# Nanobody mutations at the strand face of a DUF7683 domain

A tyrosine on the last strand of the target, a DUF7683 domain-containing protein from Flavobacteriaceae, lay where two loops of the starting nanobody converged. Every structure described here was computed, and every statement about binding rests on a prediction for the interface, not on a measurement.

Target sequence: MKIIRMFDVFCKNSNQLVDEIVIPNLDVEVVKKLIDLKKGDINLYYQYEVKGKLKEHFENIGYNFQTDNFDYFLSCYQDN

Starting nanobody: QVQLVESGGGLVQAGGSLRLSCAASGRISLNYIMGWFRQAPGKEREFVAAIRLRDGSTYYADSVKGRFTISRDNAKNTVYLQMNSLKPEDTAVYYCAALRYIDDGDFTTDQVEYWGQGTQVTVSS

Modelled complex:
Amino acid sequence: MKIIRMFDVFCKNSNQLVDEIVIPNLDVEVVKKLIDLKKGDINLYYQYEVKGKLKEHFENIGYNFQTDNFDYFLSCYQDN
Amino acid sequence: QVQLVESGGGLVQAGGSLRLSCAASGRISLNYIMGWFRQAPGKEREFVAAIRLRDGSTYYADSVKGRFTISRDNAKNTVYLQMNSLKPEDTAVYYCAALRYIDDGDFTTDQVEYWGQGTQVTVSS
């Protein structure tokens, strides 16, 4: 099973999905420590809003977020 | 952040048909697999059918193959379950579900991120 990690980008005003940004080489165990992990999400497959400590982590490794207009969610896609 | 609302349940005679709908609201991603589980009285929820939103791939439990068809609308916000040739053993509460991955040998409730409220389907003789 191949998992592609990404940000889903939603427009704040419309709630529409407007972009997907691939995250190569996500450090799953580091990210799990930065969020309130949802029950049963051992492998970090569920969706998490990019805010607080999680946002800061991604900013520190070079991602930029335009949060005035968009909300960003850490997400994944199962690729075959 | 995602709400799932089922509709279309009811009472139907054996051999009949029903169509269930599941409307999704909120922030819908192409990364979801949406589908249906069902729970008969005294039993655990079991997988019925699912569709991958990104590419439309479909999956069915063996017990419903050839009788049930899962589909989605063009807006990708509503999933349908067409249930034909209904049997008394199809009687259950049907729950819409959204999940992000498939373990090819197994669909379990632990994979489900969001559940609907459920809709009753009753198949009488």

Residues are numbered sequentially along each chain, not by an antibody scheme. The tyrosine, target Tyr77, was contacted by Asn31 of CDR1 and Arg54 of CDR2. Elsewhere in CDR1, Arg27 lay against target Phe10, Asn15 and Phe73 and formed a salt bridge with Asp71. CDR3 reached target Gln78 and the loop residues Lys38, Tyr45, Tyr46 and Gln47. Each mutant was made from the current lead, the best design up to that point, and was compared with it.

## CDR1 and the base of CDR3

For Y32F, predicted binding to the target was far lower. Tyr32 of CDR1 had only grazed target Gln47, and the mutant could not be placed on the target with confidence. Phenylalanine keeps the ring but lacks the hydroxyl, which suggested that this polar group mattered more than the faint contact implied.

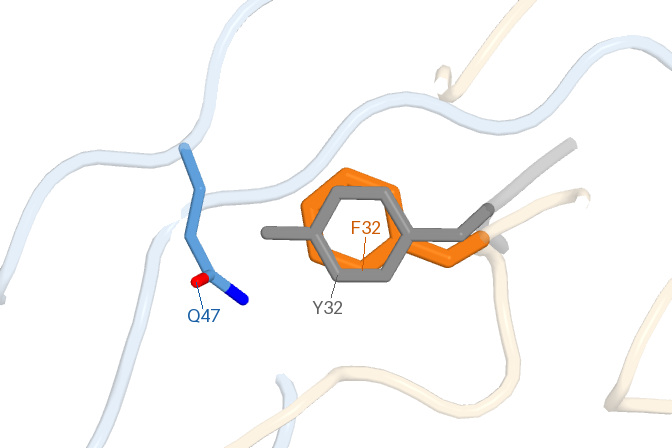
Y32F beside target Gln47, with the old side chain in gray, the new one in orange and target residues in blue. Throughout, dashed lines are the polar contacts of just the one model drawn; only those that persist from model to model count as bonds in the text.

The predicted outcome of E113A was a large loss of affinity. Glu113 of CDR3 had formed a salt bridge with target Lys38, rested against Tyr46 and hydrogen-bonded to the backbone of Gln47. No reliable pose emerged for the mutant, but alanine has neither the charge nor the reach for such interactions, which probably accounted for the loss.

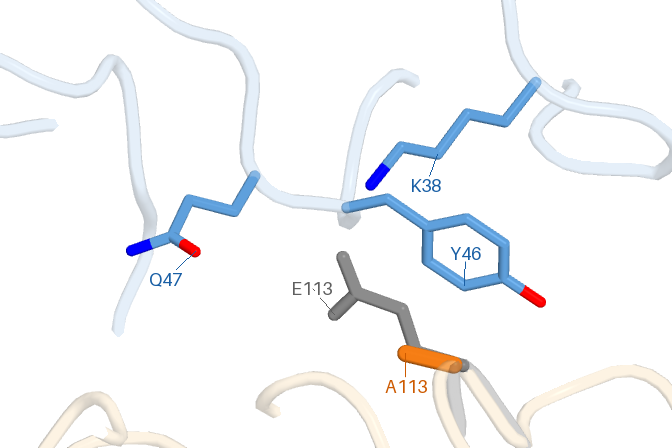
E113A with target Lys38, Tyr46 and Gln47.

With Y114R, the modelled association with the target seemed to deteriorate. Tyr114 of CDR3 had made only marginal contact with target Lys38, and the mutant's pose was uncertain. A positive charge near that lysine may have been unfavorable, or the aromatic ring may have supported the base of the loop.

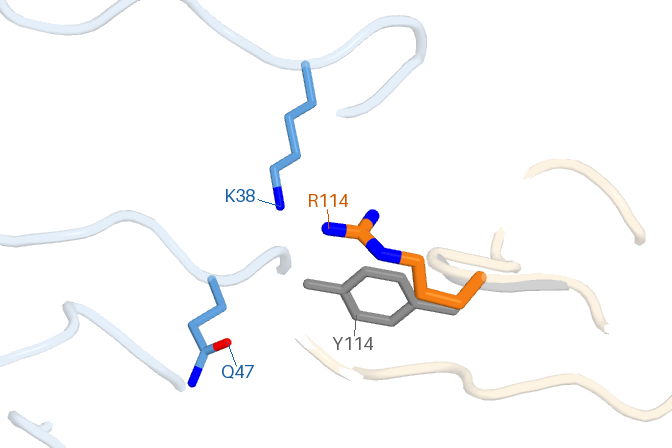
Y114R near target Lys38 and Gln47.

For S29E, computed binding was lower. Ser29 of CDR1 had hydrogen-bonded to Asp8 on the target's first strand, and no dependable arrangement was found for the mutant. Glutamate would replace a small hydrogen-bond donor with a longer acidic side chain, a likely mismatch for an aspartate.

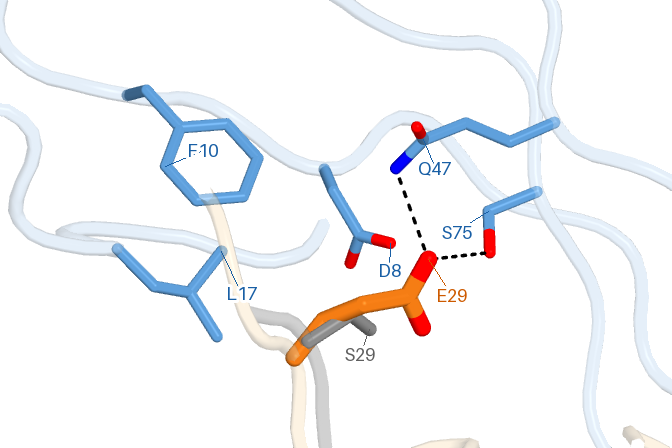
S29E among target Asp8, Phe10, Leu17, Gln47 and Ser75.

Y32H led to a predicted loss of affinity. The binder's light contact with target Gln47 could not be reassessed because the mutant had no trustworthy pose. Histidine fell less far than phenylalanine had, perhaps because its polar ring partly stood in for tyrosine.

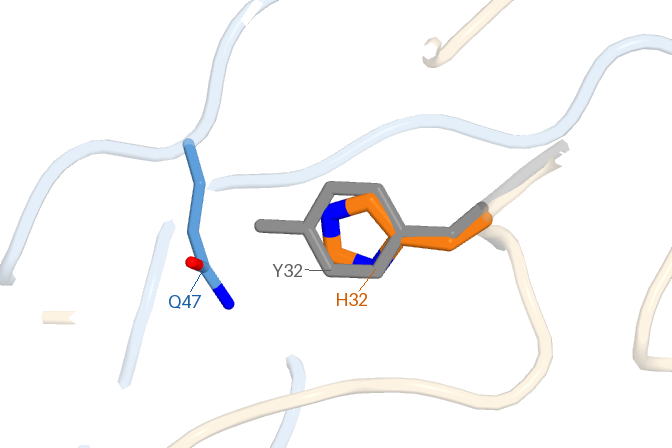
Y32H beside target Gln47.

With S29K, the predicted association seemed to deteriorate sharply. Lysine might in principle have replaced the serine's hydrogen bond to target Asp8 with a salt bridge, but the mutant did not settle into a credible complex. Since both charges had fared poorly, side-chain size appeared the likelier constraint at this position.

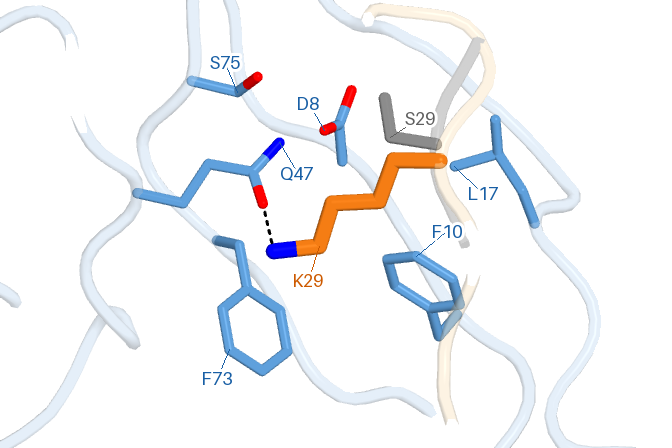
S29K among target Asp8, Phe10, Leu17, Phe73 and Ser75.

## The middle of CDR3 and target Gln78

For I102R, predicted binding was about steady. Ile102 of the binder had hydrogen-bonded through its backbone to target Gln78, whereas arginine only brushed that residue. The binder's neighboring Tyr101 gained packing against Gln78, which may have offset the lost bond. The starting design remained the current lead.

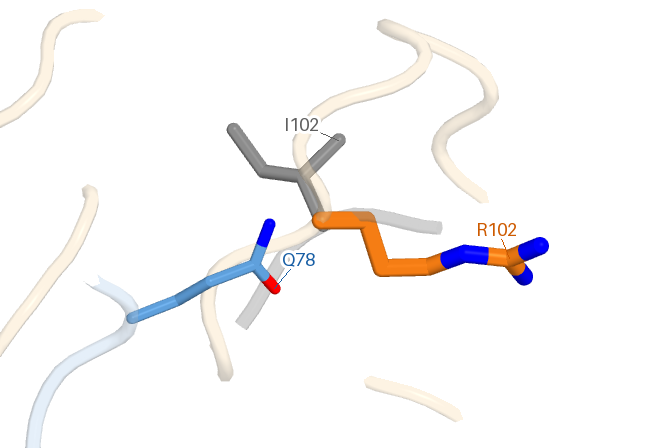
I102R beside target Gln78.

The predicted outcome of D103G was a gain of affinity. Asp103 of CDR3 had made no persistent contact with the target, while the glycine formed a backbone hydrogen bond to target Gln78. Glycine permits backbone angles that other residues disfavor, and this freedom plausibly let the loop turn toward the glutamine. D103G was carried forward as the current lead.

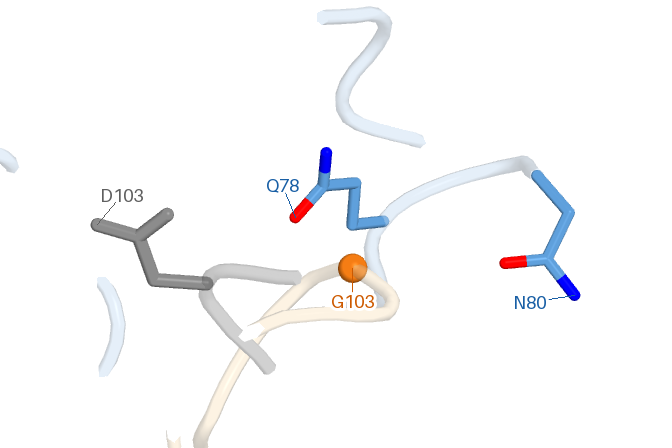
D103G with target Gln78 and Asn80.

## CDR1 and CDR2 across the strands

With Y32D, the modelled association seemed to weaken greatly. In the current lead, the binder's Tyr32 hydrogen-bonded to target Gln47. Aspartate kept no stable target contact, and the bond from binder Arg100 to target Ser75 also disappeared. Taken together, the three substitutions suggested that the position needed both the length of the ring and its polar tip.

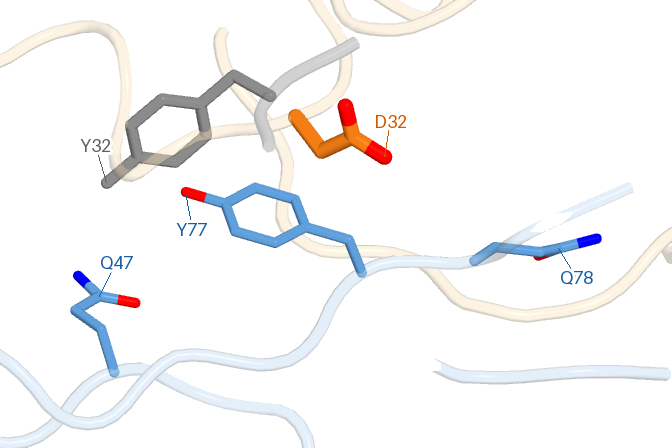
Y32D with target Gln47, Tyr77 and Gln78.

For G26Q, predicted binding was far lower. Gly26 of CDR1 had scarcely touched target Asn15, and the mutant's placement was unreliable, so the contacts did not explain the result. One possibility was that glycine allowed a backbone shape that positioned the adjacent Arg27.

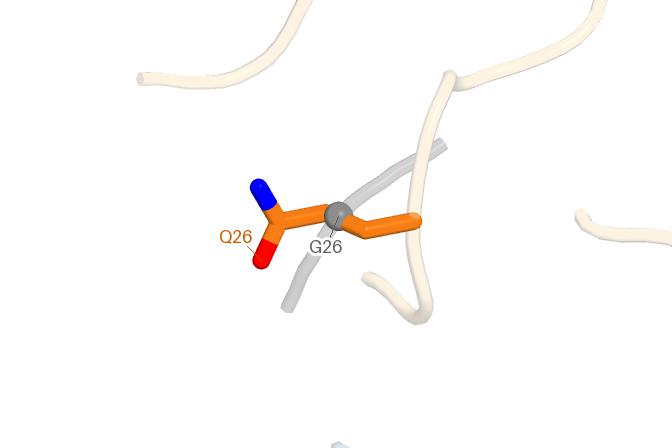
G26Q, with no target residue close enough to be drawn.

N31L brought a large predicted loss of affinity. Asn31 of the binder had hydrogen-bonded to target Ser75 while lying against Cys76 and Tyr77. The mutant gave no convincing pose. Leucine is similar in size but its side chain cannot form hydrogen bonds, so this stretch of strand appeared to require a polar partner.

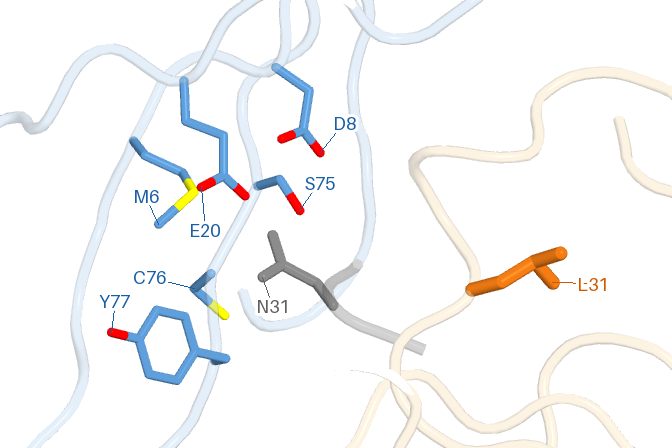
N31L with target Met6, Asp8, Ser75, Cys76 and Tyr77.

With R54F, the computed association seemed to deteriorate markedly. Arg54 of CDR2 had combined a salt bridge to target Glu20 with packing on Tyr77, and the mutant's position could not be established. Phenylalanine could conceivably stack on the tyrosine but offers the glutamate no countercharge, the probable source of the loss.

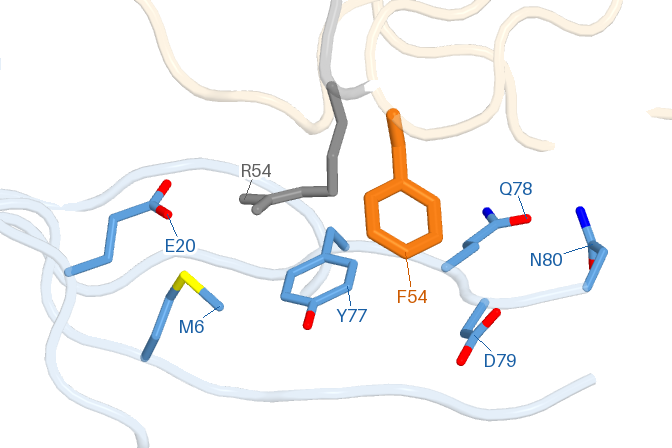
R54F with target Met6, Glu20, Tyr77 and Gln78.

For S29I, predicted binding was much lower. Isoleucine packed against target Asp8 and Phe10 in place of the serine's hydrogen bond to Asp8. Farther away, binder Tyr32 lost its bond to target Gln47, and binder Glu113 lost its salt bridge to target Lys38. The added bulk may have shifted the nanobody, consistent with the poor showing of both earlier, larger replacements.

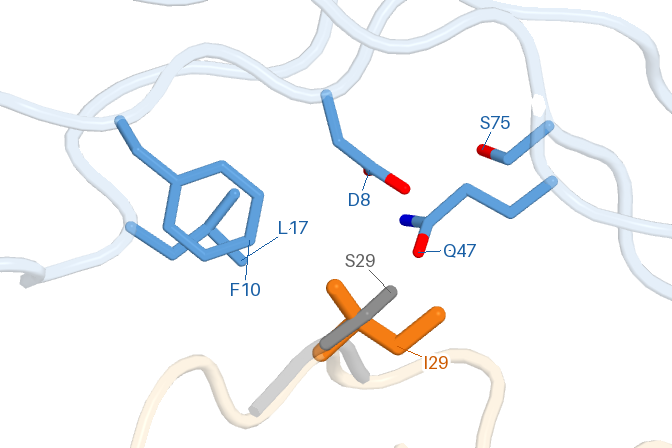
S29I among target Asp8, Phe10, Leu17, Gln47 and Ser75.

## CDR3 and the edges of the site

The predicted outcome of I102S was a large loss of affinity. In the current lead, the binder's Ile102 packed against target Ile3, Tyr45 and Gln78 and made a backbone hydrogen bond to Gln78. Serine retained only a glancing contact with Gln78. Arginine had been tolerated in the starting design, where Tyr101 gained contact, so the damage may have come from losing interactions with nothing to replace them.

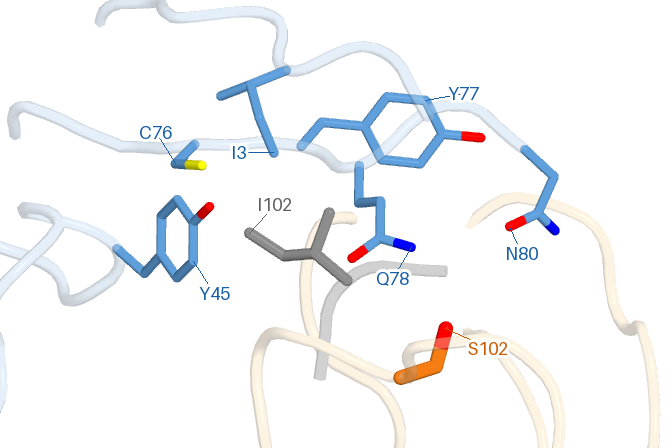
I102S with target Ile3, Tyr45, Tyr77 and Gln78.

With E113K, the modelled association seemed to worsen severely. The mutation put a positive charge where the binder's Glu113 had paired with target Lys38, and no well-defined complex was obtained. Together with the alanine mutant, this pointed to a need for an acidic side chain here.

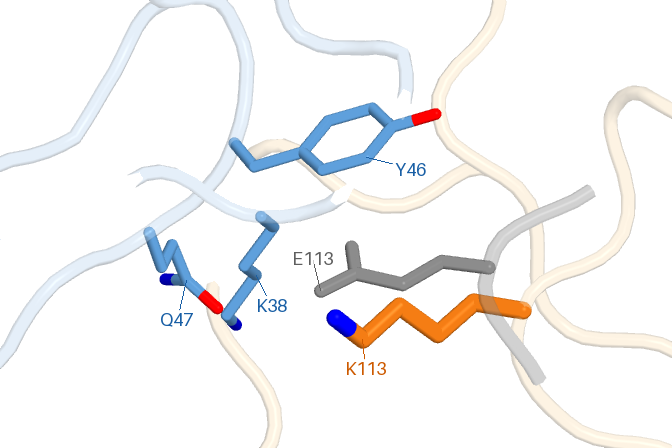
E113K with target Lys38, Tyr46 and Gln47.

For L30I, predicted binding was lower. Leucine and isoleucine at this CDR1 position both packed against target Leu17, but in the mutant, binder Arg100 no longer rested on target Tyr46. Branching closer to the backbone may have altered how the loops sat, although the local contacts showed no clear cause.

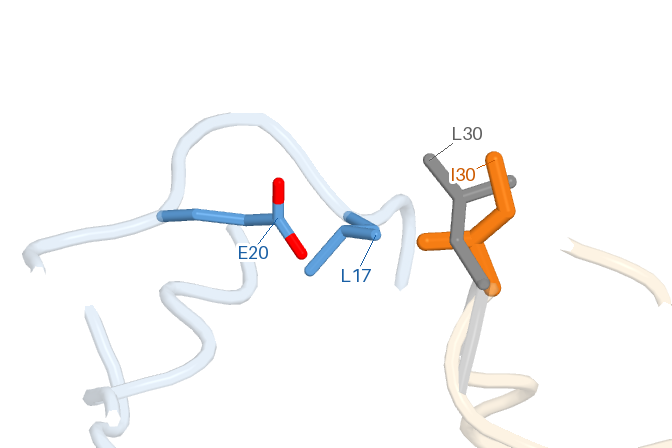
L30I with target Leu17 and Glu20.

D104Y produced a predicted gain of affinity. Neither aspartate nor tyrosine at this CDR3 position held a lasting contact with the target, and the bonds from binder Tyr32 to target Gln47 and from binder Arg100 to target Ser75 were lost. The contacts therefore did not explain the gain, which might have reflected a change in loop shape or charge. It also showed that losing those bonds need not be costly, so the earlier Y32D result may have involved the tyrosine's role within the nanobody. The current lead became D103G+D104Y.

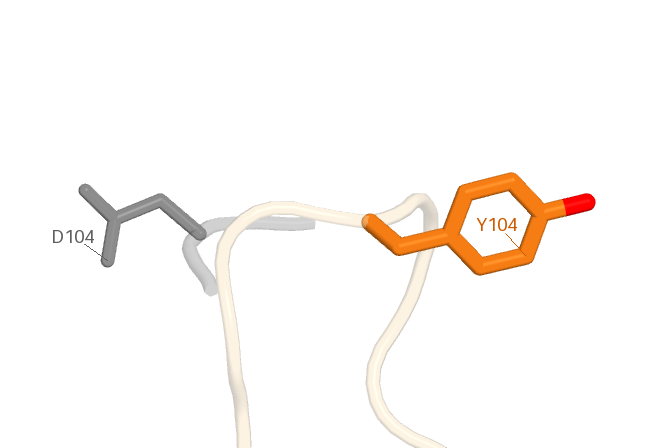
D104Y, with no target residue close enough to be drawn.

With I102G, the predicted association seemed to hold. Glycine gave up the isoleucine's packing on target Ile3, Tyr45 and Gln78 and only skimmed Gln78, while binder Gly103 lost its backbone bond to that residue. Binder Tyr101, however, gained packing on Tyr45 and Gln78 and a hydrogen bond to Gln78. As with arginine, and unlike serine, the neighboring tyrosine appeared to compensate, although the three mutants were made from different leads. The mutation was not carried forward.

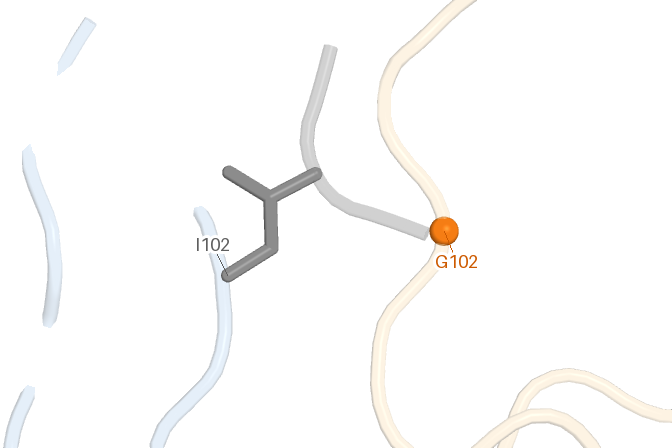
I102G, with no target residue close enough to be drawn.

## The interface as a whole

The best design overall was D103G+D104Y. Its predicted binding was far better than that of the starting nanobody, and its interface was modelled with confidence.

Final nanobody: QVQLVESGGGLVQAGGSLRLSCAASGRISLNYIMGWFRQAPGKEREFVAAIRLRDGSTYYADSVKGRFTISRDNAKNTVYLQMNSLKPEDTAVYYCAALRYIGYGDFTTDQVEYWGQGTQVTVSS

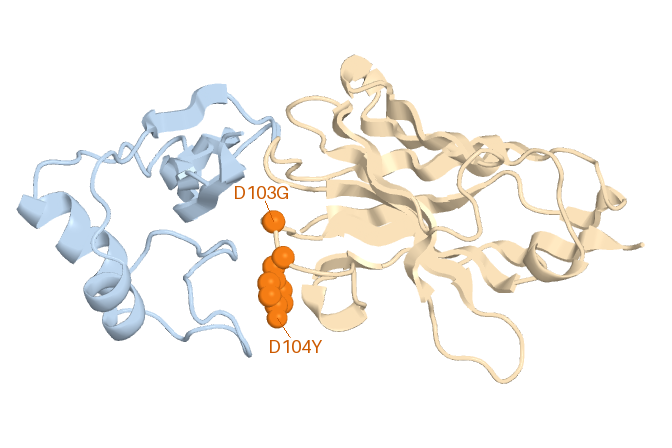
The whole final complex, with the target in pale blue, the binder in pale orange and the side chains that differ from the start as orange spheres.

On the target's strands, the predictions favored a closely fitted, polar CDR1: a small hydrogen-bond donor at binder position 29 facing target Asp8, and asparagine at 31 facing target Ser75, Cys76 and Tyr77. Leucine suited position 30 against target Leu17, and glycine at 26 and tyrosine at 32 outperformed their replacements despite little direct contact. The favored charge pairs were binder Arg54 with target Glu20 and binder Glu113 with target Lys38. Binder Arg27 at target Asp71, Arg52 at the Gln78 backbone and Arg100 on Tyr46 also persisted in the final model, but were never mutated.

Around target Gln78 and Tyr45, the predictions favored packing from CDR3, supplied by Ile102 or apparently by Tyr101 in its place. They preferred glycine at binder position 103, whose backbone could bond to Gln78, and tyrosine over aspartate at 104 for reasons that remained unclear. They disfavored larger side chains at 29, hydrophobic replacements at 31 or 54, removal or reversal of the charge at 113, arginine at 114, and loss of packing at 102 that no neighbor made up.